# Interface edits in an antibody Fv designed against an NlpC/P60 family protein

The target was a bacterial NlpC/P60 family protein, possibly a single domain of it.

Target sequence: MQAVEGAKVDYKDDFSNVRPGDLLFFGEKKISHVAISLGGKDYIHQSGDVHINSFDPNTQNYNEKNHKKLKAVRRFF

Starting Fv, numbered sequentially along each chain: VH: EVQLQQSGAELVKPGASVKLSCKASGYSSIFSSIHWVKQRPGRGLEWIGRILPLFGRTKYNEKFKSKATLTVDKPSSTAYMQLSSLTSEDSAVYYCARQELLSPYFEFYWGQGTTLTVSS VL: QAVVTQESALTTSPGETVTLTCRSSTGVVEDDFFTNWVQEKPDHLFTGLIGGFNNRIPGVPARFSGSLIGNKAALTITGAQTEDEAIYFCALLVDIVTVFGGGTKLTVL

Backbone model:
Amino acid sequence: MQAVEGAKVDYKDDFSNVRPGDLLFFGEKKISHVAISLGGKDYIHQSGDVHINSFDPNTQNYNEKNHKKLKAVRRFF
Amino acid sequence: EVQLQQSGAELVKPGASVKLSCKASGYSSIFSSIHWVKQRPGRGLEWIGRILPLFGRTKYNEKFKSKATLTVDKPSSTAYMQLSSLTSEDSAVYYCARQELLSPYFEFYWGQGTTLTVSS
Amino acid sequence: QAVVTQESALTTSPGETVTLTCRSSTGVVEDDFFTNWVQEKPDHLFTGLIGGFNNRIPGVPARFSGSLIGNKAALTITGAQTEDEAIYFCALLVDIVTVFGGGTKLTVL
Repeated sequence: MQAVEGAKVDYKDDFSNVRPGDLLFFGEKKISHVAISLGGKDYIHQSGDVHINSFDPNTQNYNEKNHKKLKAVRRFF
Repeated sequence: EVQLQQSGAELVKPGASVKLSCKASGYSSIFSSIHWVKQRPGRGLEWIGRILPLFGRTKYNEKFKSKATLTVDKPSSTAYMQLSSLTSEDSAVYYCARQELLSPYFEFYWGQGTTLTVSS
Repeated sequence: QAVVTQESALTTSPGETVTLTCRSSTGVVEDDFFTNWVQEKPDHLFTGLIGGFNNRIPGVPARFSGSLIGNKAALTITGAQTEDEAIYFCALLVDIVTVFGGGTKLTVL
């Protein structure tokens, strides 16, 4: 847990600290899915095809399942 | 299937610069992390840095920060590493390795390596 | 600066189970995303074995498995084969940079 904190992004409720290129890790017990942030609440990932989704519940591309499974945001670049 | 094709062997003089390439075939590589690794006999493997092609963002091993510059050309799916102010300590085999970021296996694929010889 | 330590050499026999370990000098192993294991065979032939989150890379024999045990990453070969004689490197993520271990020479006799 301590070793990952150097890369960890505190994404807060509004995702204001999330930058383009940050990695988003989704899962329940295990990480099962990863996305690349486009900055803020928008992200690109692959679920069959490549998709752009959002954490903003007021958008058409909001994905509630992914939002509930978000476990970590990490900055490796 | 993803294959990584690295540029051919280089023989260069001290003080020069060289630019090594790593081309991905198959699907677009912009959703990957491209890593560069140095191998010398008896010295094991040294990680030089990585680049995210989507945004051109980089992270370097501090040891190599003044030596190596990582770039990408997205249209050609080609990553580059430029090594500057070459010395005999830079003689090595250099690998690129591609980590698939959006794959369910998060797999790494390695290039075949490029031998760099720095000699007077 | 972190050092990643592997056994310098191990000897096993065909059919035996052998475990290679990989430890950071800081005593902490990051989550598995950039932690990986690679096999080097003669003429600088590198083959990825274990990718992020201990996923076995497609095409790699099922006898290879990766794990995290306490503060170490481990590669287990269950039922070693003579063709598994090689040098095995781990890479760990330490404070957002990747650090390779020194490699383990595995001999299968």

All structures and effects on binding were computed, not measured.

## Heavy-chain R57Q

Heavy-chain R57, in CDR-H2, hydrogen-bonded to the backbone of target P20 and packed against target F77. R57Q was predicted to boost binding, and this design became the baseline. Glutamine kept both interactions, so the contacts did not explain the gain. A neutral side chain may have been easier to accommodate beside the phenyl ring.

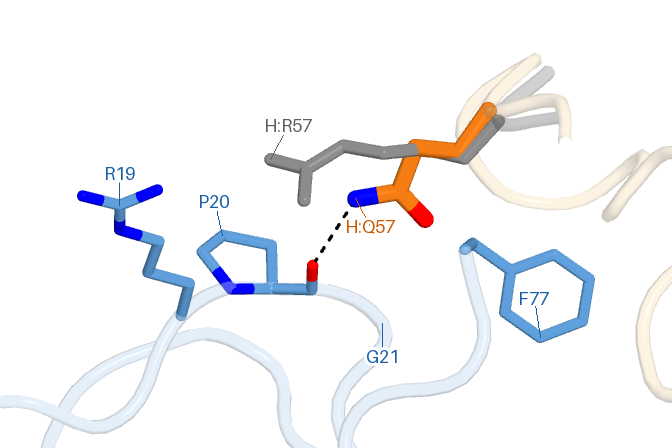
Heavy-chain R57Q near target R19, P20, G21 and F77, with the old side chain gray, the new one orange and target residues blue. Each close-up shows one of several predicted models, with close polar atoms joined by dashes; the text goes by what most predictions agree on, which may be fewer bonds.

## Heavy-chain I51T and F55W

This design paired two CDR-H2 edits. Heavy-chain I51 only grazed target F77, whereas F55 lay against target P20, G21 and L38. The modelled interaction became much weaker, and both edits were discarded.

T51 made no stable contact. W55 kept G21 but exchanged P20 and L38 for I36 and F77, while heavy-chain R50 lost its packing on target F76 and Q57 lost its hydrogen bond. The larger indole may have shifted the loop, although the two edits were not separated.

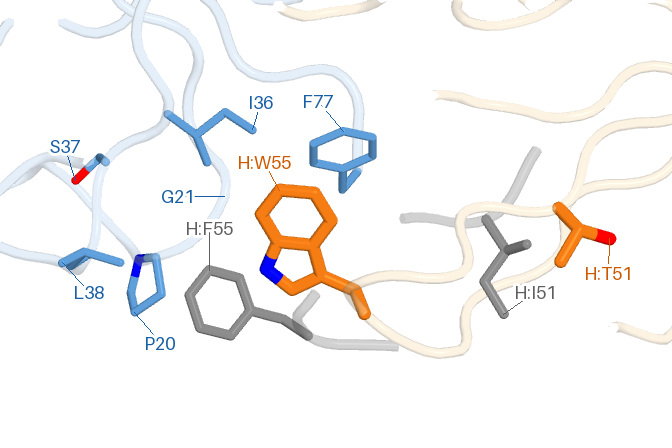
Heavy-chain F55W and I51T with target P20, G21, I36, S37, L38 and F77.

## Heavy-chain F31L

Heavy-chain F31, in CDR-H1, covered a hydrophobic patch of target I36, I44 and V50. F31L left predicted binding essentially unchanged and was not kept. Leucine reached the same residues, suggesting that this patch accepted an aliphatic side chain as readily as a ring.

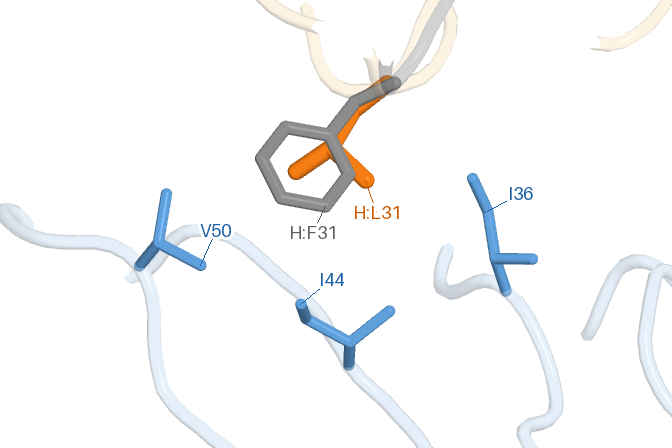
Heavy-chain F31L beside target I36, I44 and V50.

## Light-chain I96R

In CDR-L3, light-chain I96 rested on target G6 and A7. With I96R the modelled interaction was about as strong as before, so the baseline stood. Arginine kept A7, extended to target R75, F76 and F77, and hydrogen-bonded to the F77 backbone. The cost of confining a long, charged side chain near R75 may have offset these additions.

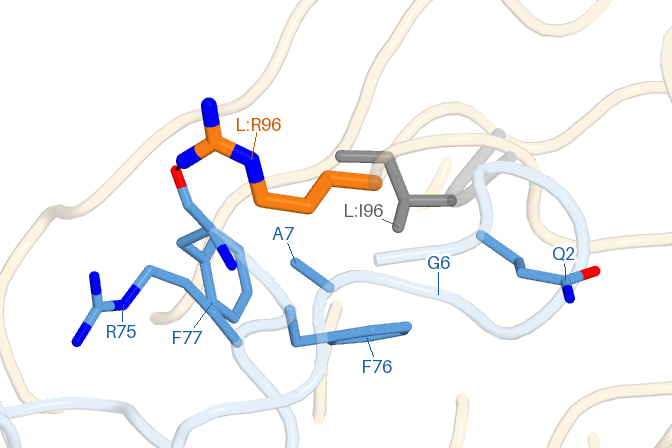
Light-chain I96R among target Q2, G6, A7, R75, F76 and F77.

## Light-chain E30T

Light-chain E30, in CDR-L1, had no stable contact with the target. E30T had no appreciable effect on predicted binding and was set aside. Threonine made no lasting contact either, and the small rearrangements elsewhere apparently balanced out.

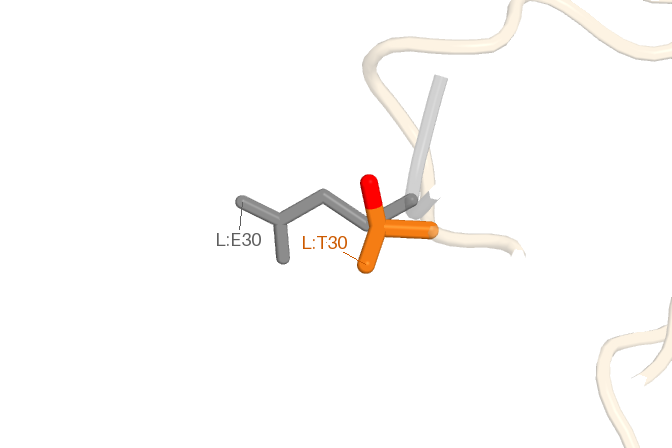
Light-chain E30T, with no target residue near enough to be drawn.

## Heavy-chain P104I

Heavy-chain P104, in CDR-H3, touched target S32. Predicted binding held steady with P104I, which was not retained. Isoleucine reached target H33 as well as S32, but extra nonpolar surface probably offered little against these polar residues.

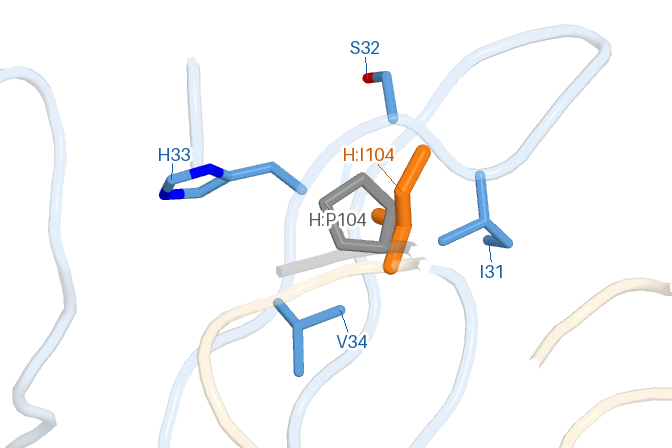
Heavy-chain P104I alongside target I31, S32, H33 and V34.

## Heavy-chain F55H

Heavy-chain F55, which sat on target P20, G21 and L38, was edited alone in this design. F55H was predicted to diminish binding sharply and was rejected.

Histidine touched only target F77. Heavy-chain Q57 lost its hydrogen bond, and L102 lost contact with target H45. The smaller, more polar ring was probably a poor match for this nonpolar surface. Together with the tryptophan design, this suggested that both the size and the hydrophobicity of phenylalanine mattered.

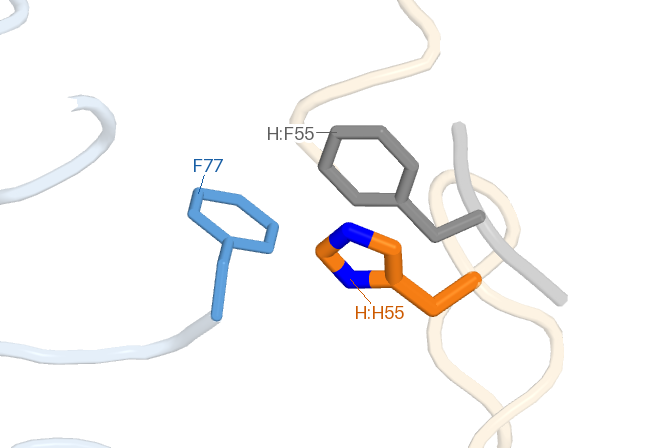
Heavy-chain F55H near target F77, with the old binder superposed on the new pose.

## Heavy-chain F108Q and light-chain I96R

Heavy-chain F108, in CDR-H3, had no persistent target contact, and light-chain I96 lay against target G6 and A7. With F108Q and I96R together, the modelled interaction grew stronger. Both were carried into the baseline.

R96 packed against target A7, R75 and F77 and again hydrogen-bonded to the F77 backbone. Q108 stayed off the target, but heavy-chain H35 and L101 gained contact with target F76, and heavy-chain K59 replaced L101 on F77. Because I96R alone had been neutral, the gain seemed to require F108Q, by itself or in combination. It may have acted indirectly, by changing how CDR-H3 was seated.

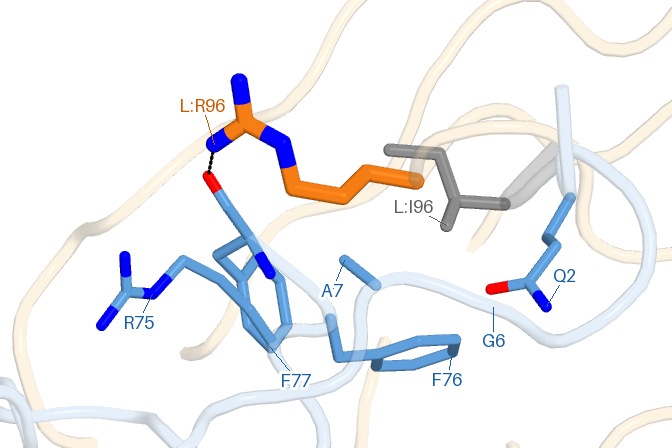
Light-chain I96R in the paired design, with target Q2, G6, A7, R75, F76 and F77.

## Heavy-chain F106Y and light-chain E30K

Heavy-chain F106, in CDR-H3, packed against target F25. In the current baseline, light-chain E30 lay near the like-charged target E5. Combining F106Y with E30K was predicted to diminish binding, and neither was adopted.

Y106 kept F25. K30 contacted target A3 and E5, and the backbones of light-chain K30 and V28 hydrogen-bonded to that of target V4. However, heavy-chain H35 lost target F76. New contacts with the possibly flexible N-terminus may have been worth less than packing on F76, or the tyrosine hydroxyl may have been poorly accommodated. Neither edit could be singled out.

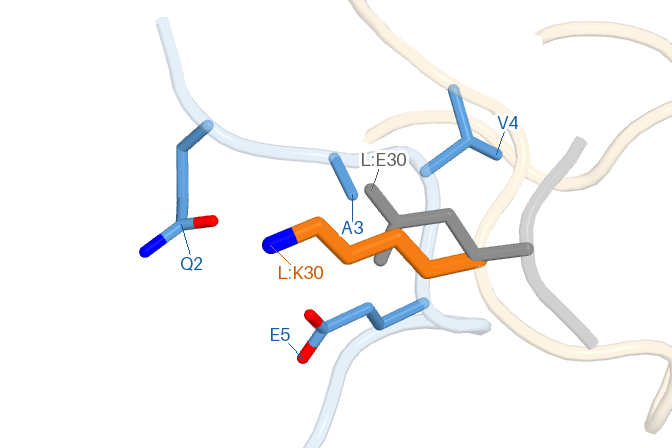
Light-chain E30K next to target Q2, A3, V4 and E5.

## Heavy-chain R50Y

Heavy-chain R50, in CDR-H2, hydrogen-bonded to the backbone of target F76 and lay against both F76 and F77. R50Y made the modelled interaction far weaker, so arginine was kept.

Tyrosine retained only the F77 packing. Heavy-chain H35 lost F76, K59 lost F77, and Q57 lost its hydrogen bond, although other residues picked up contacts. Arginine probably anchored the target's C-terminus by combining a flexible, flat-tipped side chain with hydrogen-bond donors, which a rigid phenol could not reproduce.

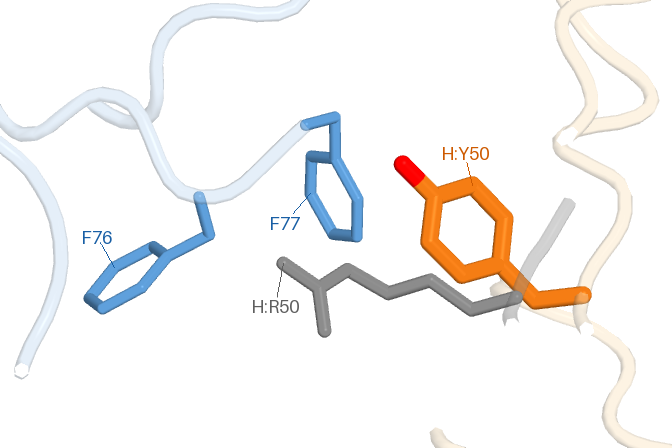
Heavy-chain R50Y against target F76 and F77.

## Heavy-chain L102P

Heavy-chain L102, in CDR-H3, nestled against target A35, I36 and H45. A large drop in predicted binding followed L102P, and the edit was dropped. Proline lost this packing and merely brushed target V34. It was probably too short to fill the site and may also have constrained the loop.

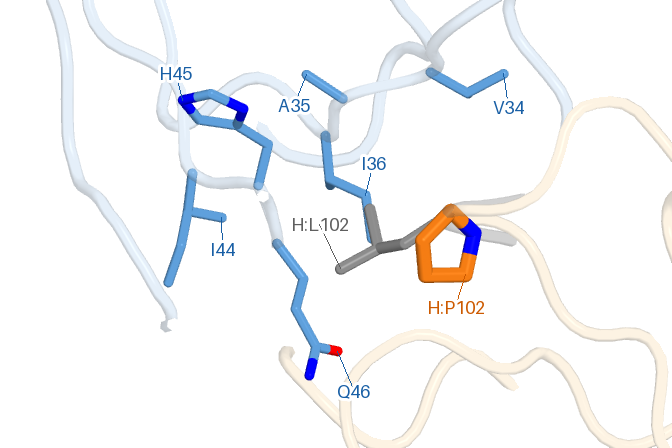
Heavy-chain L102P with target V34, A35, I36, I44, H45 and Q46.

## Heavy-chain P104D and light-chain F34R

Heavy-chain P104 touched target I31 and S32 in the baseline, while light-chain F34, in CDR-L1, packed against target L23, F25, R74 and F76. P104D with F34R was predicted to diminish binding greatly, leaving the baseline as it was.

D104 only skimmed target S32 and H33. R34 lost the aromatic packing and placed a positive charge near target R74, and heavy-chain H35 and L101 both lost F76. Charging this largely hydrophobic site was a plausible cause, but a contribution from P104D could not be excluded.

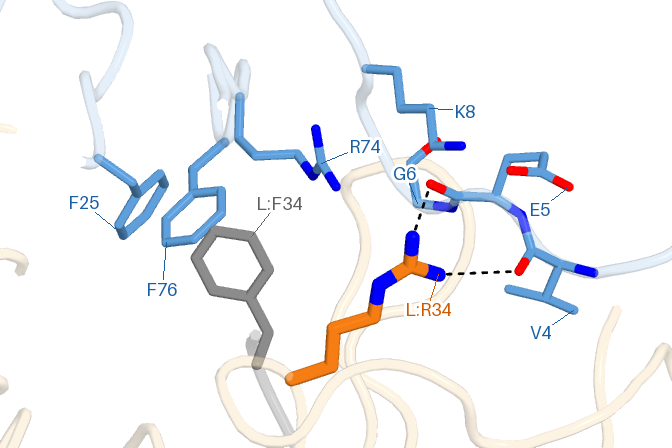
Light-chain F34R with target V4, E5, G6, K8, F25, R74 and F76.

## Light-chain D95E

Light-chain D95, in CDR-L3, made no steady contact with the target. The modelled interaction was indifferent to D95E, which was not carried forward. The longer acid only grazed target V4, E5 and G6, probably too lightly to matter.

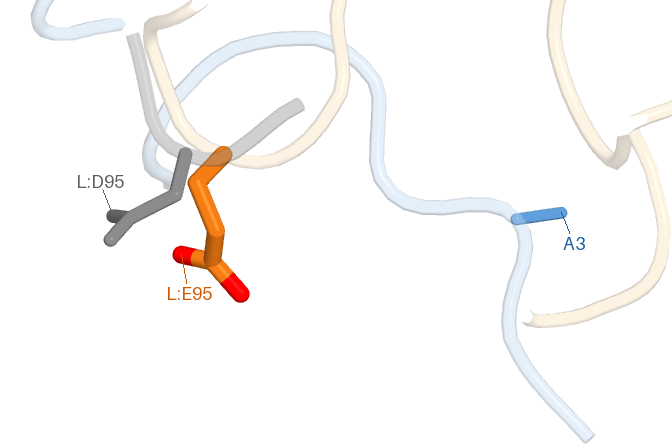
Light-chain D95E near target A3.

## Light-chain D95L

The same non-contacting light-chain D95 was replaced by a hydrophobic residue. D95L was predicted to bind about as well as the baseline and was not kept. Leucine brushed target E5 and G6, and light-chain R96 gained contact with G6. The position appeared too peripheral for either charge or hydrophobicity to count.

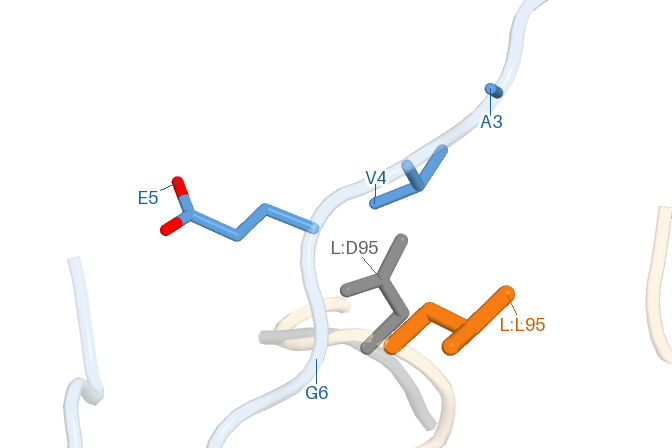
Light-chain D95L near target A3, V4, E5 and G6.

## Heavy-chain Q57L

Heavy-chain Q57 hydrogen-bonded to the backbone of target P20 and packed against target F77. Q57L strengthened the modelled interaction and entered the baseline.

Leucine gave up the hydrogen bond but kept F77, while heavy-chain Q99 gained target F76 and L101 regained F77. The progression from arginine to glutamine to leucine suggested that this position favored nonpolar packing. The P20 hydrogen bond was dispensable here, so its loss in earlier designs may have been a symptom of wider disruption.

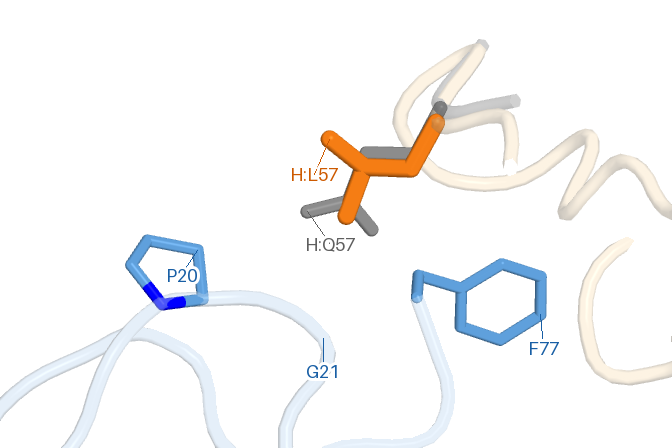
Heavy-chain Q57L with target P20, G21 and F77.

## Final design and target preferences

The best design carried heavy-chain R57L and F108Q and light-chain I96R. It was predicted to bind far more strongly than the starting Fv, with a confidently modelled interface.

Final sequence: VH: EVQLQQSGAELVKPGASVKLSCKASGYSSIFSSIHWVKQRPGRGLEWIGRILPLFGLTKYNEKFKSKATLTVDKPSSTAYMQLSSLTSEDSAVYYCARQELLSPYFEQYWGQGTTLTVSS VL: QAVVTQESALTTSPGETVTLTCRSSTGVVEDDFFTNWVQEKPDHLFTGLIGGFNNRIPGVPARFSGSLIGNKAALTITGAQTEDEAIYFCALLVDRVTVFGGGTKLTVL

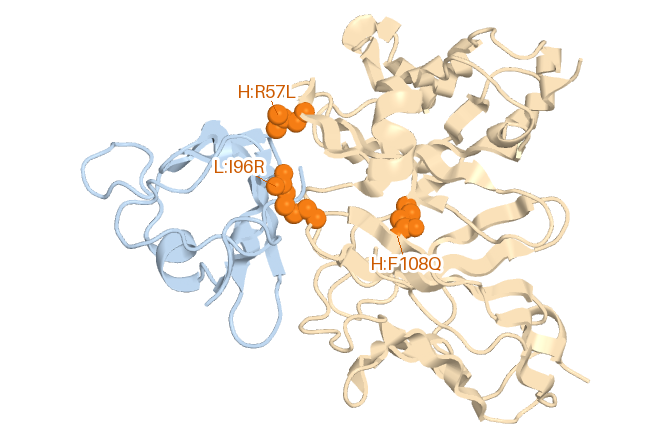
The final complex, with the target pale blue, the binder pale orange and side chains that differ from the start shown as orange spheres.

The predictions favored a binder that enclosed target F76 and F77. Heavy-chain position 50 preferred arginine, bonded to the F76 backbone, and position 57 preferred leucine against F77. Light-chain R96 added a hydrogen bond to the F77 backbone but improved predicted binding only in the design that also carried heavy-chain Q108.

Around this center, the models favored well-fitted hydrophobic side chains: heavy-chain F55 on target P20, G21 and L38, heavy-chain L102 on target A35, I36 and H45, and either phenylalanine or leucine at heavy-chain 31. Light-chain F34 covered target L23, F25 and F76, and light-chain D31 formed a salt bridge with target R74, although that bridge was not tested by an edit.

The predictions argued against histidine at heavy-chain 55, tyrosine at 50 and proline at 102. Less certainly, because the edits were paired, they disfavored tryptophan at heavy-chain 55 and arginine at light-chain 34. Extra contacts at the rim, with target H33 or the N-terminal residues, brought no predicted benefit.